Interviewer: The target is a bacterial two-component system response regulator.

Target sequence: MHKTIVYIEDDTEMIELIRLALDKRGFEIIGALGGSKGLEIIFETIPDLILLDLMMPEMDGWDVFHQIKSNESTKNIPIVIISAKAQPIDRLLGIEIAKVDDYLTKPFKIQELVDSIERQLQ

Starting minibinder sequence: MIESEIEARREGGRYIYRVLLHDTETDDEFIFNEESPRLSAPEFVEYGLRRIAEWMRELGLNPDPESLRNAREVLRARAEALQ

Structure prediction before any mutation:
Amino acid sequence: MHKTIVYIEDDTEMIELIRLALDKRGFEIIGALGGSKGLEIIFETIPDLILLDLMMPEMDGWDVFHQIKSNESTKNIPIVIISAKAQPIDRLLGIEIAKVDDYLTKPFKIQELVDSIERQLQ
Amino acid sequence: MIESEIEARREGGRYIYRVLLHDTETDDEFIFNEESPRLSAPEFVEYGLRRIAEWMRELGLNPDPESLRNAREVLRARAEALQ
């Protein structure tokens, strides 16, 4: 059975590159362009894991995170953050305070993302 | 050598680059973003190439001449597609 991953990102080019990299490793990626579309797709599909970019201009990625966590149908889906917000305080906020499942900063090695996904889907 | 996959678009006088690097000797892959300042179209390739070389070094990769020639060729193809 395929594991379905929703990647919420407002950059079409980034979605295509991540899909290219992760398709080689056997993951089914559903790209969601922007936070509103992402939430719609998540509530409709109930994916196995969510990749979430924090740096979206039209909707704060943390607002998306909180909406997912407040919905009974989706609150237990693992969320891996991908972000250009690499300051120590940003990572501390995500991991230690918000308790996101993992936090990756750009640039990153694709194997680090794969390892995070596999760890969460165990 | 390092092979580059590059996507790009022009937005408001700036270029947005999305780069996937593949080290053919280790099979490692790396992904990063680059947003330029305001640039004219002739500046796209060389700006992108300089930034990719800088990111290669930051990622611990060797921006050797073969790898940079590959990146330049891909950037030139992207520049033509953006016309």

Designer: All the structures and affinity changes here are computed predictions, not measurements.

Interviewer: The first round changes binder Glu7 to Arg. The glutamate lies against the target's Glu13 and Leu17, close to its Glu16. What happens?

Designer: Predicted affinity increases greatly, and this becomes the current lead. Arginine keeps both contacts and forms a salt bridge with target Glu16, so a repulsion has probably become an attraction.

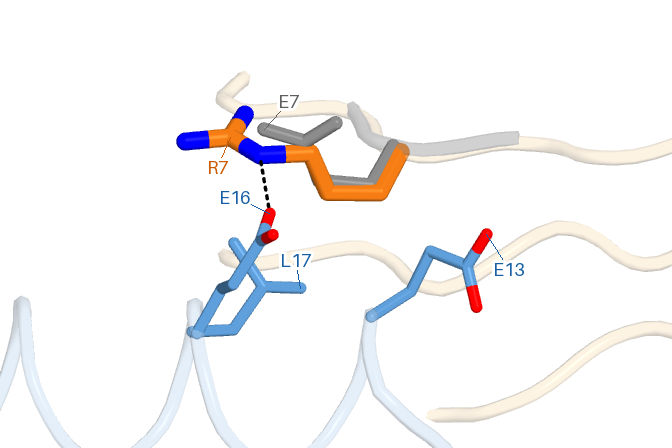
Binder Glu7 to Arg, with the old side chain gray, the new one orange, and target Glu13, Glu16 and Leu17 blue. The close-ups each come from a single predicted structure, whose polar contacts are dashed; some don't hold up in repeat predictions, and the text doesn't count them.

Interviewer: What about binder Phe30 to Tyr, on the third strand, where the ring rests on target Lys109?

Designer: Predicted affinity is about the same, so Phe30 stays. Tyrosine meets the same lysine, and its hydroxyl seems to add little.

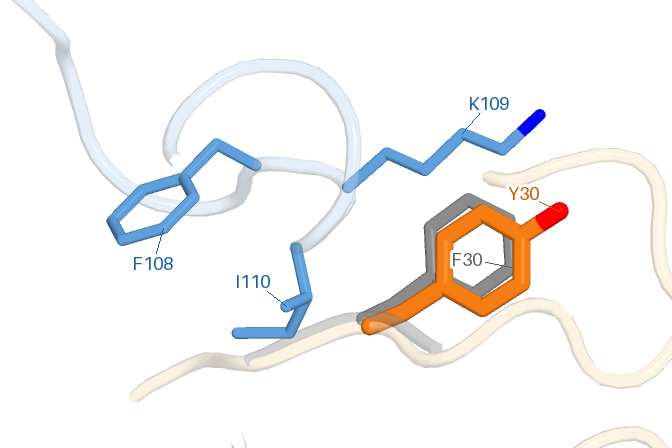
Binder Phe30 to Tyr, beside target Phe108, Lys109 and Ile110.

Interviewer: Binder Arg9 forms salt bridges with target Asp11 and Glu13. How does Arg9 to Tyr fare?

Designer: Predicted affinity decreases, and Arg9 is kept. Tyrosine touches both acids and hydrogen-bonds to target Asp11, but a neutral ring probably cannot replace the charge pairing. Binder Arg7 also loses its bridge to target Glu16.

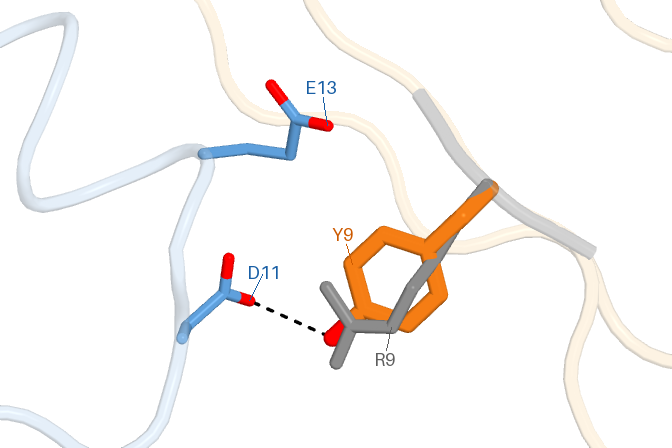
Binder Arg9 to Tyr, with target Asp11 and Glu13.

Interviewer: Next come binder Arg7 to Val, Asp27 to Glu and Phe30 to Lys. The old residues respectively pair with target Glu16, graze Arg25 and lean on Lys109.

Designer: There is a large decrease in predicted affinity, and none is kept. The binder cannot be placed reliably, so its new contacts are unknown. Losing the arginine's charge and putting lysine near target Lys109 could both contribute.

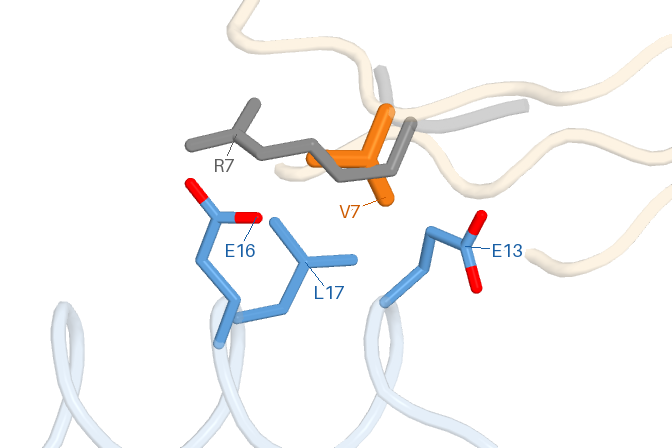
Binder Arg7 to Val, near target Glu13, Glu16 and Leu17.

Interviewer: And binder Asp28 to Trp alone? The aspartate sits against target Lys109 in a salt bridge.

Designer: Predicted affinity decreases sharply, so Asp28 stays. Tryptophan still touches the lysine, and binder Asp27 and Glu29 gain backbone hydrogen bonds to target Gln111. Apparently neither makes up for the missing negative charge.

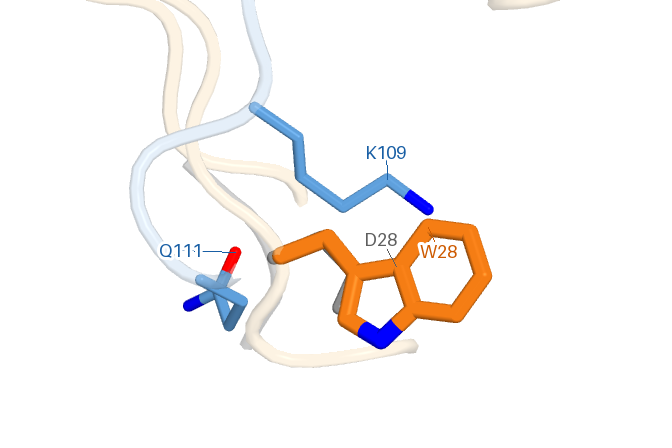
Binder Asp28 to Trp, with target Lys109 and Gln111.

Interviewer: This round combines binder Arg7 to Val, Arg18 to Lys and Asp28 to Tyr. The originals form salt bridges with target Glu16, Asp11 and Lys109, respectively.

Designer: Predicted affinity decreases steeply, leaving the current lead in place. No dependable bound arrangement emerges. Two charges that looked useful in earlier rounds disappear together, a plausible cause, though the mutations cannot be separated.

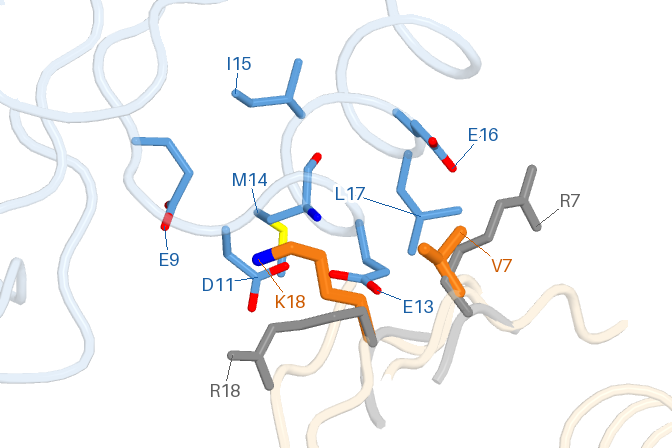
Binder Arg18 to Lys and Arg7 to Val, overlaid on the earlier design's pose near target Asp11, Glu13, Met14, Glu16 and Leu17.

Interviewer: What of binder Glu5 to Lys, Arg18 to Glu and Glu29 to Gln? Glu5 touches target Leu20, Arg18 pairs with target Asp11, and Glu29 with target Lys24 and Arg25.

Designer: The set is dropped after a large decrease in predicted affinity. Lys5 shifts to target Leu17, and Glu18 sits near the like-charged target Asp11. Gln29 keeps a backbone hydrogen bond with target Ile110 but loses both salt bridges. Several charges change at once, so this round alone singles out none.

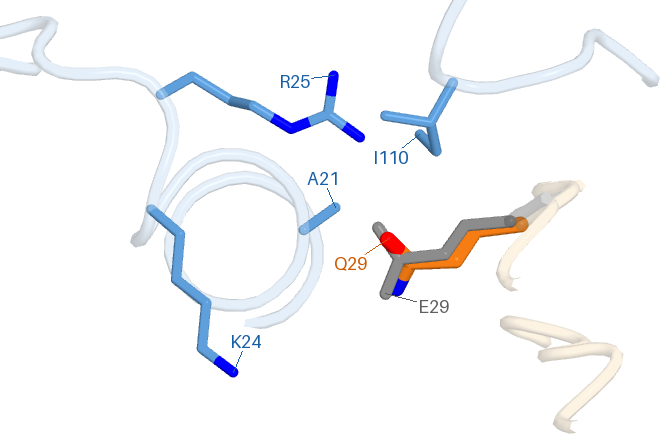
Binder Glu29 to Gln, among target Ala21, Lys24, Arg25 and Ile110.

Interviewer: Now binder Arg18 to Glu comes by itself. This second-strand arginine touches target Glu13 and Met14 as well as pairing with Asp11.

Designer: Predicted affinity increases, and Glu18 joins Arg7 in the current lead. It touches the same residues, despite sharing a charge with target Asp11. Binder Arg7 takes over the bridge to target Glu13 from binder Arg9, and binder Asn33 reaches target Met14. These contacts don't clearly explain the gain. It does suggest that the previous loss involves the other mutations.

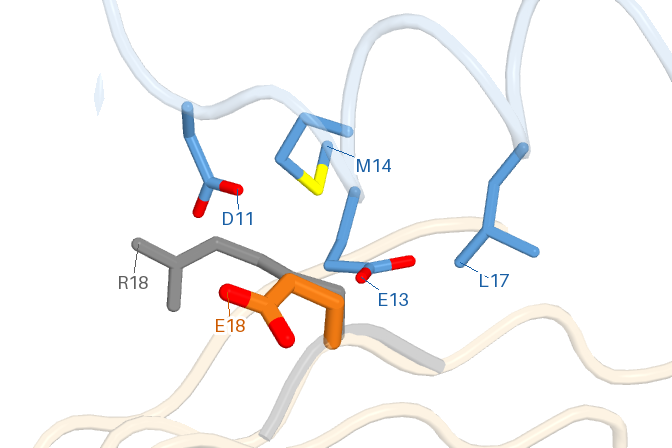
Binder Arg18 to Glu, facing target Asp11, Glu13, Met14 and Leu17.

Interviewer: Then we have binder Ile16 to Tyr, Glu29 to Asp and Asn33 to Thr. Ile16 skims target Asp11, Glu29 engages target Lys24, Arg25 and Ile110, and Asn33 meets target Met14.

Designer: Predicted affinity decreases greatly, and none carries forward. The complex is too uncertain to read contacts from. Aspartate keeps the charge at position 29 but might be too short for its partners, which is only a guess.

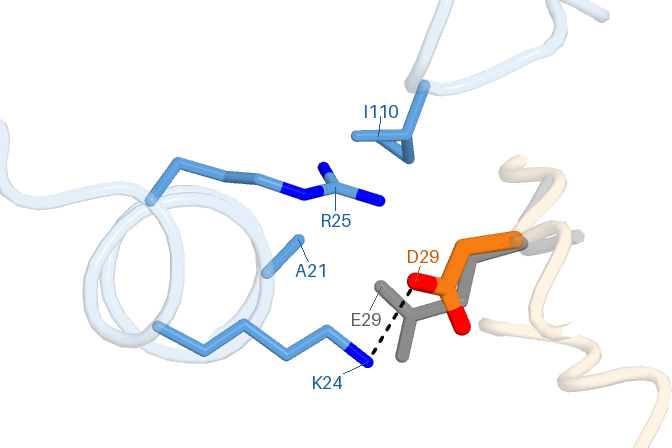
Binder Glu29 to Asp, with target Ala21, Lys24, Arg25 and Ile110.

Interviewer: What does binder Phe30 to Trp do at the contact with target Lys109?

Designer: It leaves predicted affinity essentially unchanged, and Phe30 remains. The larger ring reaches target Phe108 too, while binder Asn33 loses target Met14. Extra surface here seems to bring no net benefit.

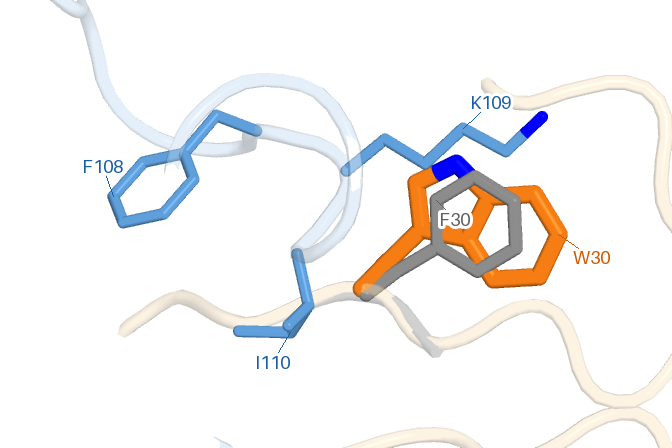
Binder Phe30 to Trp, beside target Phe108, Lys109 and Ile110.

Interviewer: Consider binder Asp27 to Tyr, Ile31 to Phe and Leu59 to Met. Asp27 grazes target Arg25, and Leu59 touches target Pro107. Ile31 nestles among target Met14, Leu17, Ile18, Phe108 and Ile110.

Designer: Predicted affinity decreases substantially, so the current lead stands. Tyr27 and Met59 keep similar contacts, while Phe31 trades target Ile110 for Lys106, and binder Leu20 loses target Leu17. The ring may fit this hydrophobic pocket poorly, though its effect isn't isolated.

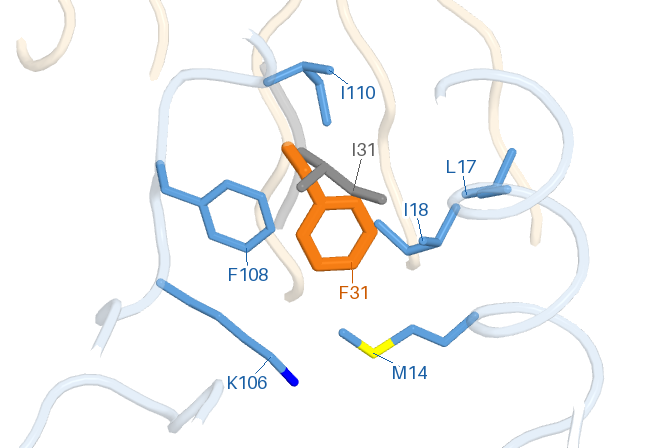
Binder Ile31 to Phe, among target Met14, Leu17, Ile18, Lys106, Phe108 and Ile110.

Interviewer: How about binder Glu18 to His, Ile31 to Met and Asn33 to Tyr? Ile31 fills that pocket, Glu18 touches target Asp11, Glu13 and Met14, and Asn33 also meets that methionine.

Designer: They bring a large decrease in predicted affinity and are discarded. His18 hydrogen-bonds to target Asp11, Met31 keeps the pocket contacts, and Tyr33 only brushes target Ala84 and Lys106. Methionine's flexibility or the looser contact at position 33 might matter, but no cause is clear.

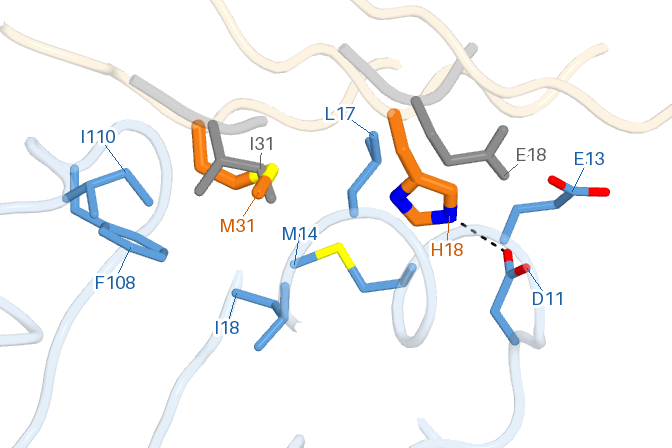
Binder Ile31 to Met and Glu18 to His, with target Asp11, Glu13, Met14, Leu17, Ile18, Phe108 and Ile110.

Interviewer: Next are binder Arg7 to His, Glu18 to Leu and Phe32 to Val. Arg7 now pairs with target Glu13, which Glu18 also touches, and Phe32 covers target Pro107.

Designer: Predicted affinity decreases sharply, and the current lead is retained. His7 makes no salt bridge, Leu18 touches target Glu13, Met14 and Leu17, and Val32 still meets the proline. Binder Leu20 comes away from target Leu17 and Ile110. Lost charge pairing and lost packing may both count.

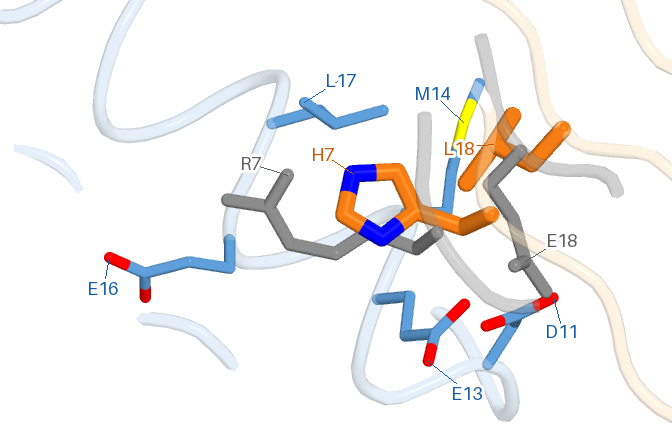
Binder Glu18 to Leu and Arg7 to His, near target Asp11, Glu13, Met14, Glu16 and Leu17.

Interviewer: Binder Phe30 to Tyr returns, now with Glu18 present. The phenylalanine still lies against target Lys109.

Designer: Predicted affinity holds steady, and the mutation isn't adopted. Tyrosine keeps that contact, suggesting that either ring serves.

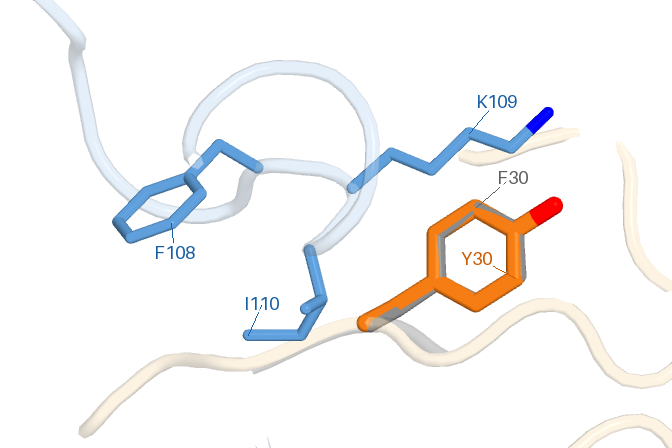
Binder Phe30 to Tyr, with target Phe108, Lys109 and Ile110.

Interviewer: What about binder Ile31 to Leu alone? Isoleucine occupies the hydrophobic pocket, and its backbone hydrogen-bonds to that of target Phe108.

Designer: Predicted affinity decreases, so Ile31 stays. Leucine keeps the same partners and hydrogen bond, but binder Glu18 loses its packing against target Asp11, and binder Asn33 leaves target Met14. Shape probably matters: isoleucine branches next to the backbone, which suits a strand and may fit this pocket better.

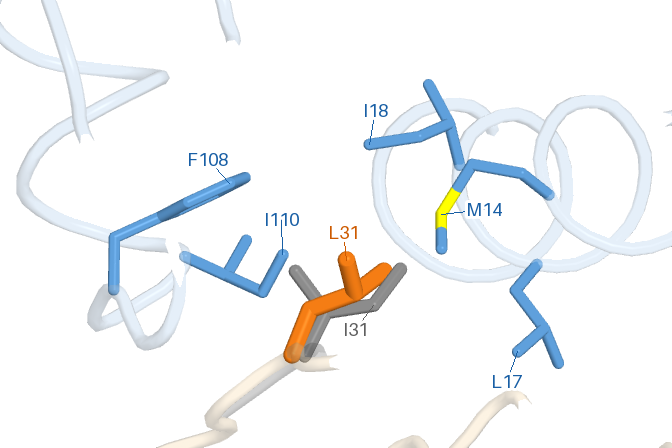
Binder Ile31 to Leu, among target Met14, Leu17, Ile18, Phe108 and Ile110.

Interviewer: Another round has binder Glu5 to Ile, Phe30 to Tyr and Trp55 to Ile. The originals touch target Leu20, Lys109 and Pro107, respectively.

Designer: There is no appreciable change in predicted affinity, and none is kept. Ile5 only skims target Leu17 and Leu20, while Tyr30 and Ile55 retain their partners. The binder's helix may not need a large ring at position 55.

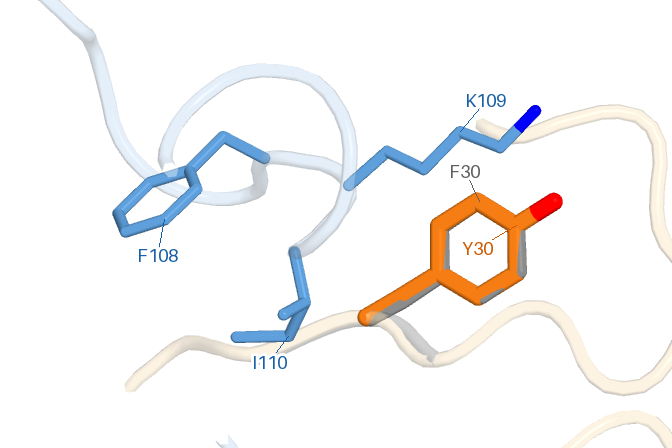
Binder Phe30 to Tyr, near target Phe108, Lys109 and Ile110.

Interviewer: And binder Glu5 to Ile, Glu18 to Ala and Trp55 to Thr? Glu5 touches target Leu20, Glu18 lies against target Asp11, Glu13 and Met14, and Trp55 meets target Pro107.

Designer: Predicted affinity increases, and all three enter the current lead. Ile5 and Thr55 keep those partners, and Ala18 meets target Glu13, Met14 and Leu17. Binder Arg9 regains its bridge to target Glu13, binder Asn33 hydrogen-bonds to target Asp11, and binder Arg7 settles against target Glu16. Removing an acid beside this acidic patch may help, but the gain belongs to the combination.

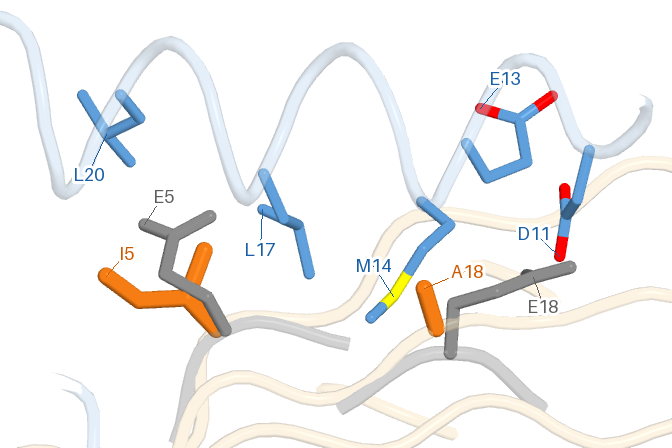
Binder Glu18 to Ala and Glu5 to Ile, with target Asp11, Glu13, Met14, Leu17 and Leu20.

Interviewer: What follows from binder Ala8 to Leu, Phe30 to Tyr and Arg38 to Lys? Ala8 grazes target Glu13, Phe30 rests on target Lys109, and Arg38, in a loop, has no consistent partner on the target.

Designer: Predicted affinity stays about level, so the current lead is unchanged. Tyr30 adds a contact with target Phe108, while Leu8 and Lys38 seem too peripheral to matter.

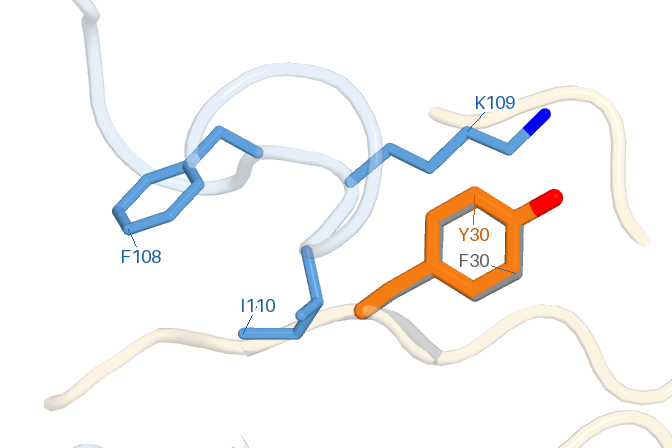
Binder Phe30 to Tyr, alongside target Phe108, Lys109 and Ile110.

Interviewer: Which design comes out best overall?

Designer: The one carrying Glu5 to Ile, Glu7 to Arg, Arg18 to Ala and Trp55 to Thr. Its predicted affinity is far above the starting design's, and its interface is modelled with confidence.

Its sequence is: MIESIIRARREGGRYIYAVLLHDTETDDEFIFNEESPRLSAPEFVEYGLRRIAETMRELGLNPDPESLRNAREVLRARAEALQ

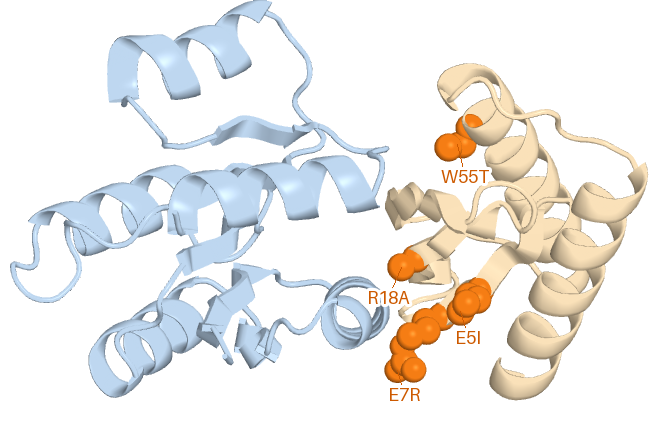
The whole final complex, with the target pale blue, the binder pale orange and the side chains that differ from the start as orange spheres.

Interviewer: So what does this target want from a binder?

Designer: The predictions favor a hydrophobic center flanked by complementary charges. Binder Ile31 fills the pocket of target Met14, Leu17, Ile18, Phe108 and Ile110, with binder Leu20 alongside. Backbone hydrogen bonds from binder positions 29 and 31 fasten the strand to target Ile110 and Phe108.

On one side, binder Arg7 and Arg9 suit the target's acidic Asp11, Glu13 and Glu16. On the other, binder Asp28 pairs with target Lys109, and binder Glu29 with target Lys24 and Arg25, though Glu29 is only ever changed alongside other residues.

Binder position 18 does better with glutamate than arginine, and the best combination has alanine there with Ile5 and Thr55. Position 30 accepts phenylalanine, tyrosine or tryptophan. Binder Phe32 and Leu59 cover target Pro107, where position 55 can be smaller than tryptophan.

The predictions argue against trading the salt bridges at binder positions 9 and 28 for aromatic bulk, putting an acid at position 7, or reshaping Ile31, even to leucine.